The starting design was a 63-residue minibinder of two helices, modelled against a thermonuclease family protein from Sulfuritalea sp. Every structure and outcome described here is a computed prediction, and none has been checked by experiment.

Target sequence: MIDVLSALRRCLPWLTLSALLATPAAGGDALQGKVVEVIRGDIIIVEDVARTRHTVRLAGIDAPDLKQAFGKESRQGLADLLLGRRIAVERRKQDNYGRIVGRVAVAPAGCATCPPTRDAALAQLEAGLAWWFRDERREQPLEEQGYYEYAEFDARTRRLGLWQDAAPVPPWQWRKRENKPYITLLVIHRASA

Starting binder: SESEEDAKILIRLIFQVLEEIKQNPGDPAKLKALIAELQFIIMLLMQEIEMMKQEAAEEADEQ

Here is the predicted structure of the unmutated complex.
């Protein structure tokens, strides 16, 4: 018994997240707010002063999916940094799923009154909790590209986080492997119709 | 590549579902199910396209 409905249920969170991104923002391109949820090591939900919630993907990185090795560790690392904190989002684009893609910054540890200068995506790379997302590099300032490249290289060399695995699978390859059975089920379903 | 082949499969399935939608204009329950199926196939196609873009970006870095 092949369960197309189970496959559809796995995709519903993505569709509902897209609907959340359709909510009007409280201002121009800048977003400031409190992190009320961390979904993945590169995705957060931010509540602004108007109490509007925005789904934000951290620009420049791809974190392991939750079911992937180090996926829960990656989410926890970002939650330790951001959950319950006020942050600033430098908005760069909206992705194909309707999420805000931006650079997320928070005040450094030990200084609640400091400007938000701690780059969250960079912190994830430094800890070996995400991959530098090279597809987006043309949208990054050149100096930021250098910081992200070095952070990933340093974490890999020091075998931090996901780099403890000798042959880690990138999240985009892992997602392909997870989707393949559903493509097969759809082909079978359509052949029998 | 495997992603390219899967993308071609998904595009073919989209056209099959669209054709079935055209053939069932007066059946609301069937149209609802067909639209849900179409949305799911489009989501999978978008993920295949994303992988193809990332693979191309990685190949550009490795030359």
């Amino acid at each position: 018994m092949i369960d197309v409905l189970s496959a559809l249920r796995r995709c519903l969170p993505w569709l509902t997240l897209s609907a959340l991104l359709a909510t009007p923002a409280a201002g121009g391109d800048a977003l400031q707010g409190k992190v009320v949820e961390v979904i993945r090591g590169d995705i957060i939900i931010v509540e602004d002063v108007a109490r509007t919630r925005h789904t934000v993907r951290l620009a420049g990185i791809d974190a392991p999916d939750l079911k992937q090795a180090f996926g829960k560790e990656s989410r926890q690392g970002l939650a330790d940094l951001l959950l319950g904190r006020r942050i600033a989002v430098e908005r760069r684009k909206q992705d194909n799923y309707g999420r805000i893609v931006g650079r997320v910054a928070v005040a450094p540890a030990g200084c609640a009154t400091c400007p938000p200068t701690r780059d969250a995506a960079l912190a994830q790379l430094e800890a070996g909790l995400a991959w530098w997302f090279r597809d987006e590099r043309r949208e990054q300032p050149l100096e930021e590209q250098g910081y992200y490249e070095y952070a990933e290289f340093d974490a890999r060399t020091r075998r931090l986080g996901l780099w403890q695995d000798a042959a880690p699978v990138p999240p985009w390859q892992w997602r392909k492997r997870e989707n393949k059975p559903y493509i097969t089920l759809l082909v079978i379903h359509r052949a029998s119709a | 590549s495997e992603s390219e082949e899967d993308a071609k499969i998904l595009i073919r399935l989209i056209f099959q579902v669209l054709e079935e939608i055209k053939q069932n204009p007066g059946d609301p329950a069937k149209l609802k199910a067909l639209i849900a199926e179409l949305q799911f196939i489009i989501m999978l196609l978008m993920q295949e396209i994303e992988m193809m873009k990332q693979e191309a970006a990685e190949e550009a870095d490795e030359q």

Both binder helices lay against a helical stretch of the target running from Trp172 to Arg190. Nonpolar side chains covered the target's Ile183 and Leu186, while acidic ones paired with its Lys176, Lys180 and Arg190. The binder's second helix continued to another target patch around Phe133 and Arg134. Each trial modified the parent sequence, meaning the best design up to that point.

## Trial 1: Position 51

The binder's Met51 rested against the target's Trp172, Gln173 and Lys176. Changing methionine 51 to isoleucine was favored by the calculation, and the substitution was kept. Ile51 still touched Trp172 and Lys176, though no longer Gln173. A less flexible nonpolar side chain may have lost less freedom on settling against this surface.

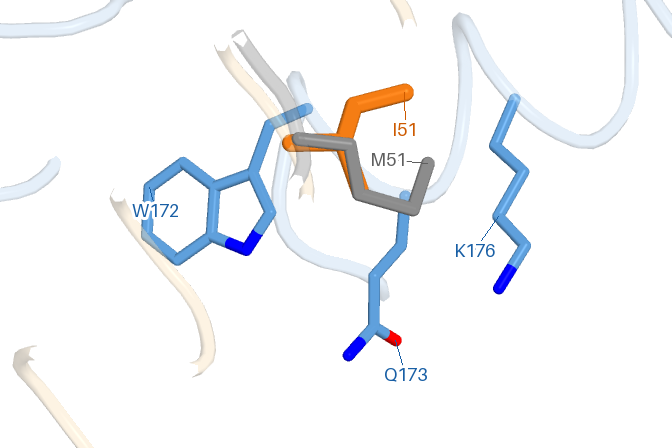
Methionine 51 to isoleucine, with the old side chain in gray, the new one in orange, and the target's Trp172, Gln173 and Lys176 in blue. Dashes in these pictures mark polar contacts in a single prediction; a bond that most other predictions lack is treated as absent in the text.

## Trial 2: Position 44

Leucine 44 to aspartate put a charge where the binder met the target's Asn179. The variant was expected to be a much weaker binder and was dropped. It could not be placed reliably on the target, plausibly because a carboxylate is costly to bury near nonpolar side chains.

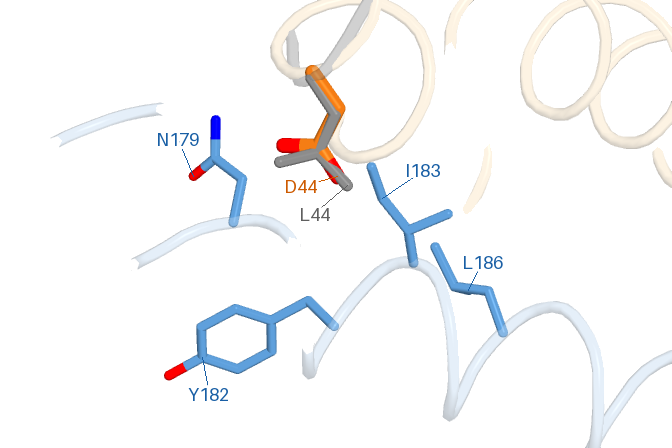
Leucine 44 to aspartate, overlaid on the parent's pose beside the target's Asn179, Tyr182, Ile183 and Leu186.

## Trial 3: Position 50

The binder's Glu50 only grazed the target's Phe133. The calculation disfavored glutamate 50 to asparagine, so glutamate stayed. No dependable binding arrangement emerged, and the faint original contact does not explain why. Lost charge or asparagine's poorer helix-forming tendency may have contributed.

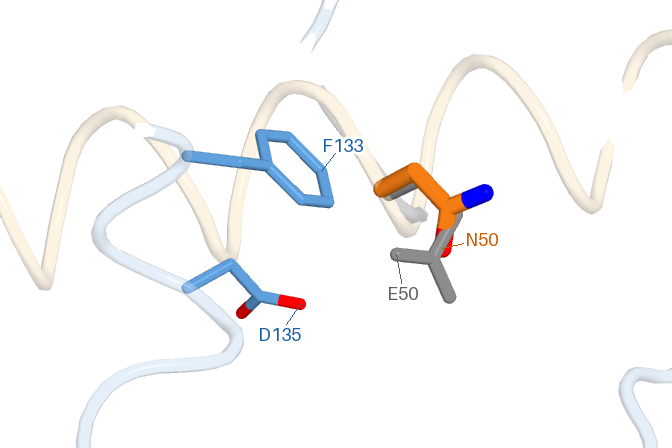
Glutamate 50 to asparagine near the target's Phe133 and Asp135.

## Trial 4: Position 44

Leucine 44 to glutamine replaced the binder's nonpolar contact with the target's Asn179 with a neutral, polar group. A weaker binder was predicted, and leucine remained. The placement was uncertain, but the penalty was smaller than for aspartate, suggesting that this site disliked polarity and disliked a negative charge more.

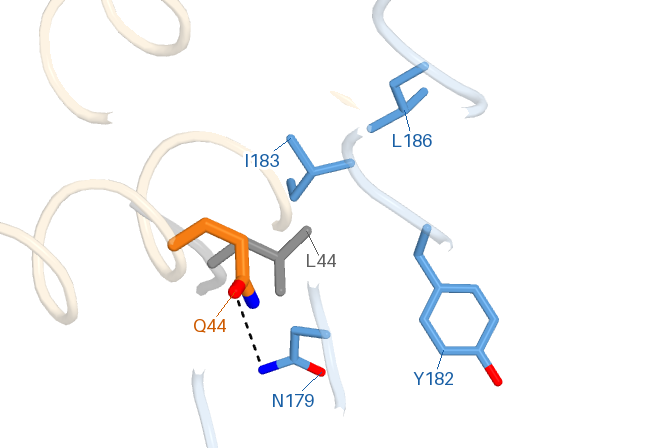
Leucine 44 to glutamine among the target's Asn179, Tyr182, Ile183 and Leu186.

## Trial 5: Positions 20 and 53

Glutamate 20 to leucine was combined with lysine 53 to glutamine. The original residues formed salt bridges with the target's Arg190 and Asp135, respectively. The pair was strongly disfavored and discarded. The variant had no reliable pose, perhaps because it gave up charge pairs at both ends of the interface, though neither substitution could be blamed individually.

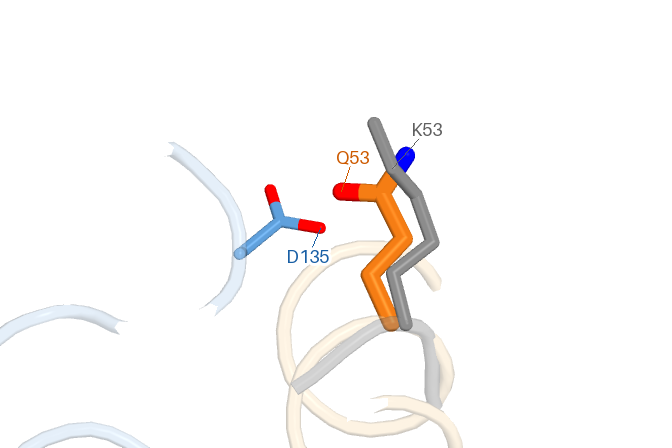
Lysine 53 to glutamine, overlaid on the parent's pose beside the target's Asp135.

## Trial 6: Position 55

In the parent sequence, Glu55 formed a salt bridge with the target's Lys176. Glutamate 55 to glutamine left predicted binding essentially unchanged and was not adopted. Gln55 made no lasting contact, while the binder's Glu48 came to rest against Lys176. With other acidic residues near that lysine, the bridge was probably dispensable.

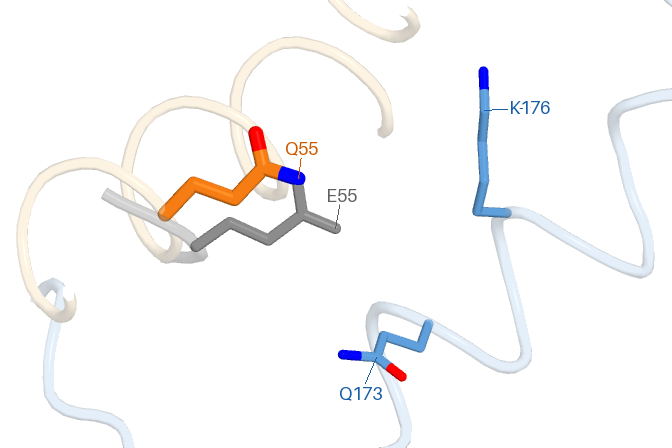
Glutamate 55 to glutamine near the target's Gln173 and Lys176.

## Trial 7: Positions 2 and 57

The binder's Glu2 paired with the target's Lys176 and Lys180, and its Ala57 sat against the target's Arg134. Glutamate 2 to alanine, together with alanine 57 to serine, was expected to give a much weaker binder, and neither was kept. The complex could not be modelled with confidence. Lost charge pairing, a less helix-friendly serine, or both could have been responsible.

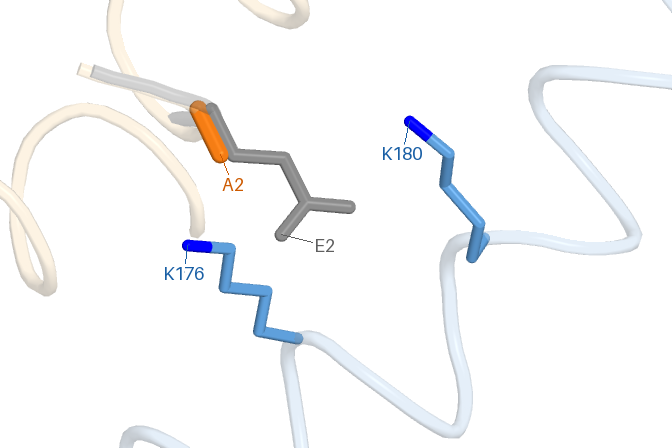
Glutamate 2 to alanine, overlaid on the parent's pose with the target's Lys176 and Lys180.

## Trial 8: Position 40

Phenylalanine 40 to tryptophan enlarged a binder ring that lay against the target's Tyr182 and Leu186. This was disfavored by the calculation and set aside. Trp40 touched the same residues, so the contacts offer no clear explanation, although its extra bulk may have fitted less comfortably.

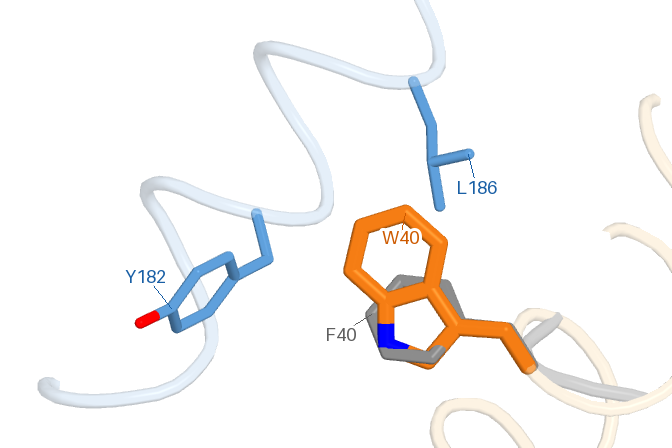
Phenylalanine 40 to tryptophan beside the target's Tyr182 and Leu186, with the parent overlaid on the variant's pose.

## Trial 9: Positions 51 and 57

Isoleucine 51 to methionine restored the original residue beside the target's Trp172 and Lys176, while alanine 57 to aspartate altered the contact with its Arg134. Predicted binding was much weaker, and the parent sequence stood. No trustworthy pose was found. Undoing the earlier gain probably cost something, and aspartate may have added repulsion from the target's nearby Asp135.

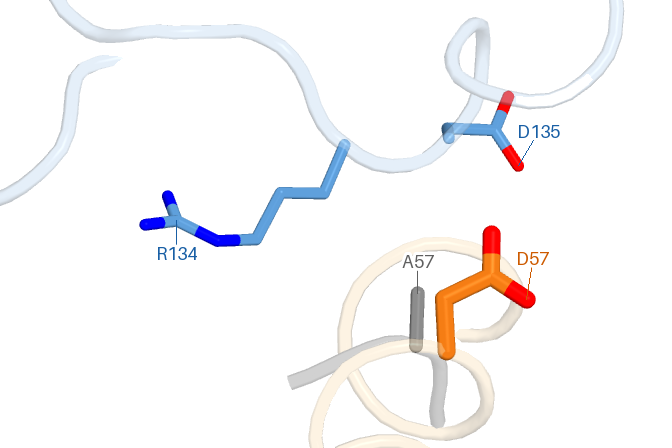
Alanine 57 to aspartate, overlaid on the parent's pose near the target's Arg134 and Asp135.

## Trial 10: Position 55

Glutamate 55 to proline revisited the binder residue that paired with the target's Lys176. The calculation strongly disfavored it, so it was dropped. The variant lacked a well-defined placement. Since glutamine had been tolerated here, the likely cause was the backbone: proline cannot donate the hydrogen bond that a helix needs.

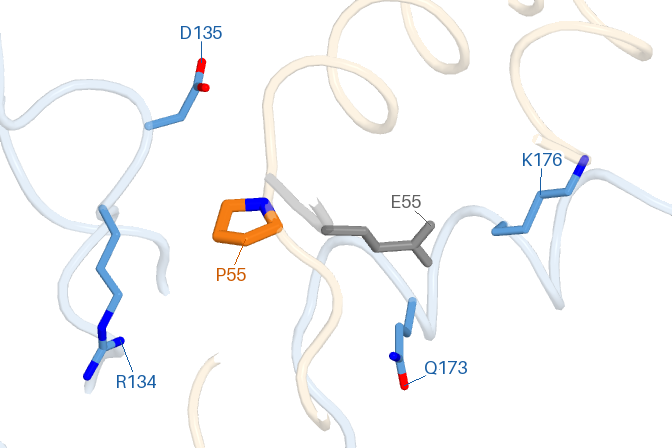
Glutamate 55 to proline with the target's Arg134, Asp135, Gln173 and Lys176.

## Trial 11: Positions 37 and 54

This trial joined glutamate 37 to glutamine with glutamine 54 to tyrosine. Glu37 had touched the target's Leu186 and paired with Arg190, while Gln54 had contacted the target's Phe133 and Trp172 and hydrogen-bonded to the Asp135 backbone. The variant was expected to be a far weaker binder and was discarded. With its pose uncertain, a lost salt bridge and crowding by the tyrosine ring both remained possible causes.

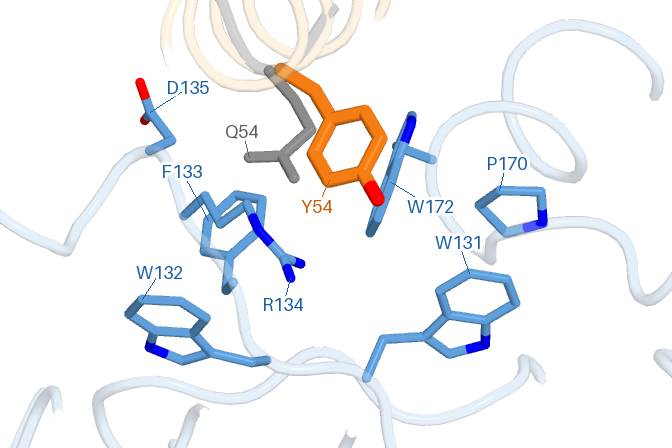
Glutamine 54 to tyrosine, overlaid on the parent's pose among target residues including Phe133, Arg134, Asp135 and Trp172.

## Trial 12: Positions 40 and 47

The binder's Phe40 lay against the target's Tyr182 and Leu186, and its Gln47 hydrogen-bonded to the target's Asn179. Phenylalanine 40 to leucine with glutamine 47 to asparagine was expected to give a stronger binder, and both entered the parent sequence.

Leu40 retained the Leu186 contact, and Asn47 only brushed the target's Arg175, Lys176 and Asn179. Farther along, the binder's Gln54 gained packing and a hydrogen bond with the target's Arg134, the latter to its backbone. The smaller side chains may have let the helix settle differently, but this trial could not apportion the credit.

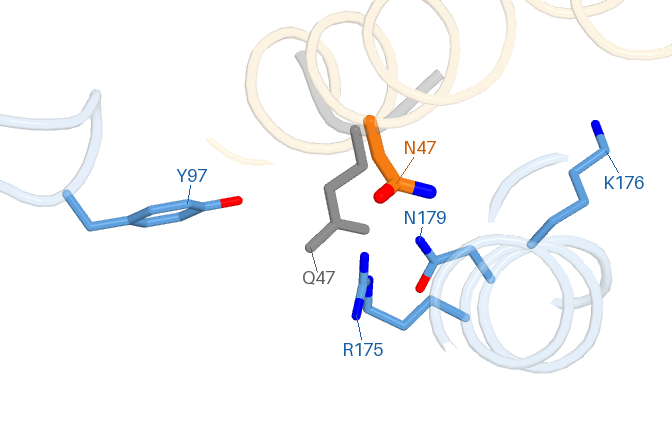
Glutamine 47 to asparagine near the target's Tyr97, Arg175, Lys176 and Asn179.

## Trial 13: Positions 13 and 55

Leucine 13 to phenylalanine came with glutamate 55 to lysine. Leu13 had rested on the target's Leu186 and Arg190, whereas Glu55 now only skimmed its Gln173. The calculation was indifferent, and neither was carried forward. Phe13 additionally reached the target's Val187 and Lys55 found no steady partner. Gains and losses may have cancelled, as the binder's Glu50 gained a salt bridge with the target's Arg175 while its Val17 lost touch with Arg190.

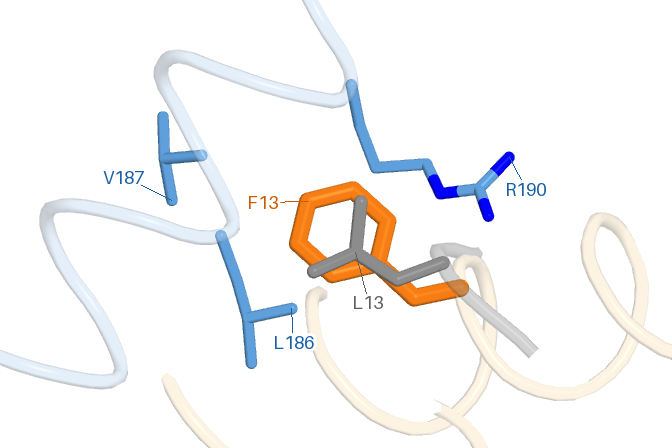
Leucine 13 to phenylalanine beside the target's Leu186, Val187 and Arg190.

## Trial 14: Positions 44 and 61

The binder's Leu44 touched the target's Asn179 and Tyr182, and its Asp61 formed salt bridges with the target's Arg134 and Arg137. Leucine 44 to valine plus aspartate 61 to tyrosine was favored by the calculation, and both were kept.

The binder shifted its position. Val44 met the target's Ile183 and Leu186 and made a backbone hydrogen bond with Asn179. Tyr61 lay against the target's Trp132 and both arginines, and hydrogen-bonded to its Glu149. Valine kept its site nonpolar, while tyrosine offered a flat ring with a polar tip, so either could have helped.

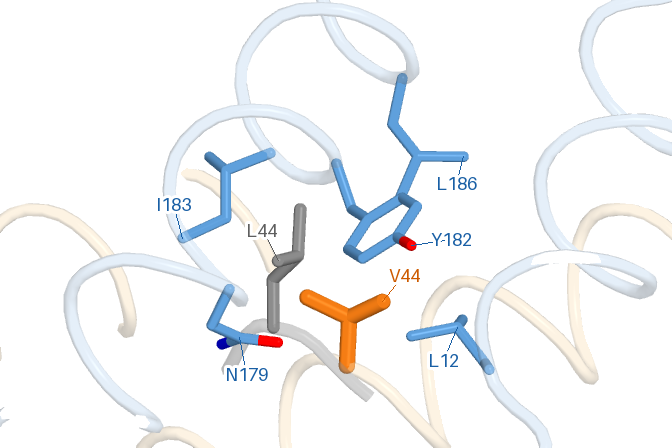
Leucine 44 to valine with target residues including Asn179, Tyr182, Ile183 and Leu186.

## Trial 15: Position 6

Aspartate 6 to tryptophan replaced a binder residue that touched the target's Ile183 and formed a salt bridge with its Lys180. A much weaker binder was predicted, so aspartate stayed. Trp6 kept only the Ile183 contact, and the binder's Glu50 lost a hydrogen bond to the target's Asn96. Added nonpolar surface apparently could not replace the charge pair.

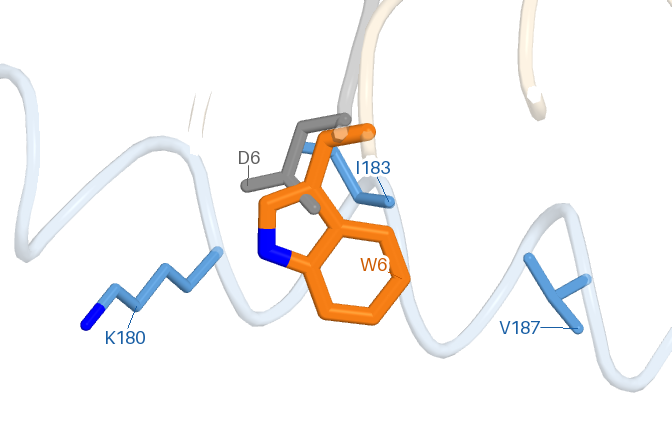
Aspartate 6 to tryptophan near the target's Lys180, Ile183 and Val187.

## Trial 16: Position 40

In the model of the current parent sequence, Leu40 touched Leu5 and Leu8 near the target's amino terminus. Leucine 40 to phenylalanine was expected to bind about equally well, and leucine was retained. Phe40 returned to the target's Tyr182 and Leu186, while the binder's Glu37 lost contact with the target's His189. The tie hinted that Asn47 mattered more in trial 12, although the sequence and pose had changed since then.

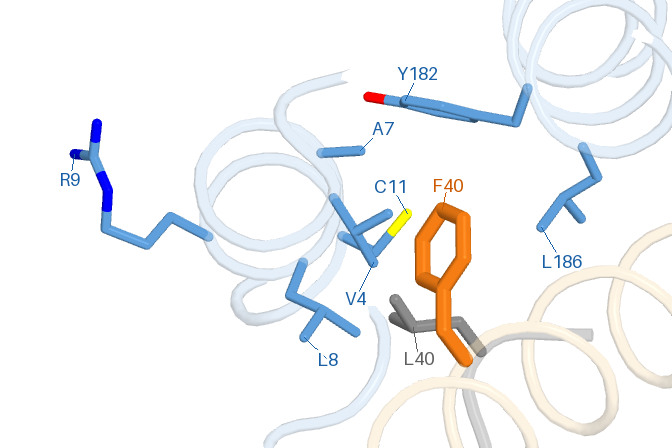
Leucine 40 to phenylalanine with target residues including Leu8, Tyr182 and Leu186.

## Trial 17: Position 61

The binder's Tyr61 contacted the target's Trp132, Arg134, Arg137 and Glu149. Tyrosine 61 to glutamate was strongly disfavored by the calculation and was not kept. The pose shifted, and Glu61 formed a salt bridge with Arg134 but lost the other partners. This suggested that the ring and its hydroxyl suited the site better than a negative charge, and that tyrosine had contributed in trial 14.

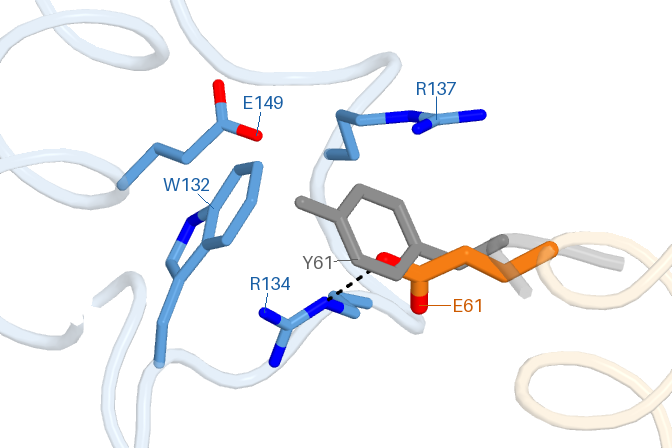
Tyrosine 61 to glutamate among the target's Trp132, Arg134, Arg137 and Glu149.

## Trial 18: Position 54

Glutamine 54 to valine changed a binder residue lying against the target's Phe133 and Trp172. The variant was expected to be a stronger binder and became the parent sequence. Val54 kept both aromatic neighbors and added the target's Asp135. Meanwhile, the binder's Glu50 moved away from the like-charged Asp135 and traded a hydrogen bond to the target's Asn96 for a salt bridge with its Arg175. Compact nonpolar packing and better charge pairing may both have helped.

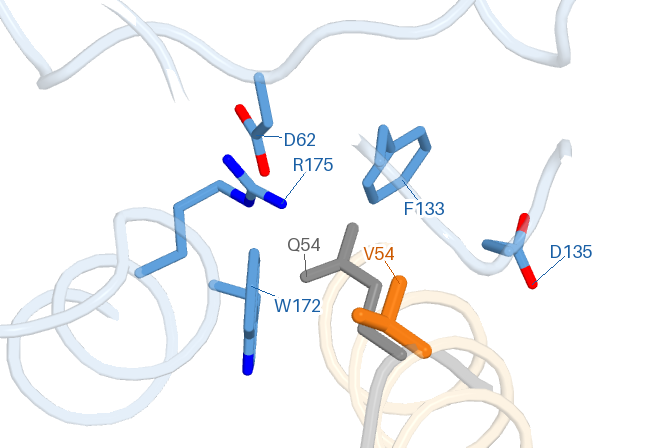
Glutamine 54 to valine with target residues including Phe133, Asp135, Trp172 and Arg175.

## The resulting design

The best design overall carried Leu40, Val44, Asn47, Ile51, Val54 and Tyr61, all on the second helix. It was expected to be a much stronger binder than the starting design, and its interface was modelled with confidence.

Final binder: SESEEDAKILIRLIFQVLEEIKQNPGDPAKLKALIAELQLIIMVLMNEIEIMKVEAAEEAYEQ

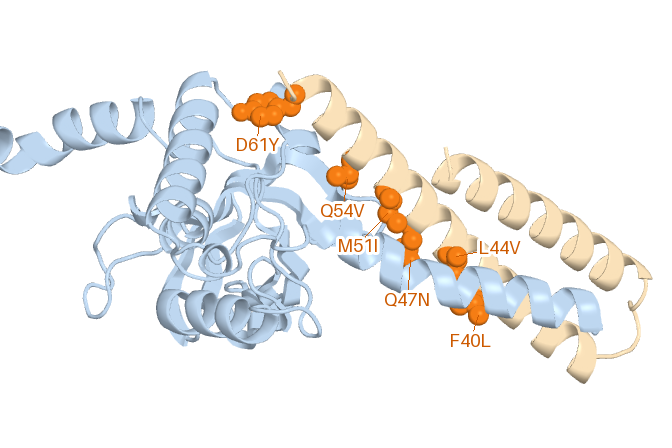
The final complex, with the target in pale blue, the binder in pale orange, and side chains that differ from the start as orange spheres.

## What this target wants

The predictions favored compact nonpolar side chains along the binder's second helix: valine at 44 against the target's Ile183 and Leu186, isoleucine at 51 against its Lys176, and valine at 54 against its Phe133 and Trp172. At 61 they preferred tyrosine to an acid, despite the neighboring target arginines. Position 40 accepted leucine or phenylalanine. Valine at 44 and asparagine at 47 were each favored only as part of a pair.

Around this core, the calculations favored keeping the binder's Asp6 opposite the target's Lys180, and its Glu50 near the target's Arg175. The binder's salt bridges from Glu2, Glu20, Glu37 and Lys53, along with the small Ala57, also looked worth preserving, though that evidence came only from double substitutions. The charge at 55 appeared to matter little.

The predictions argued against polar or acidic residues at 44, tryptophan at 6 or 40, and proline within the helix at 55.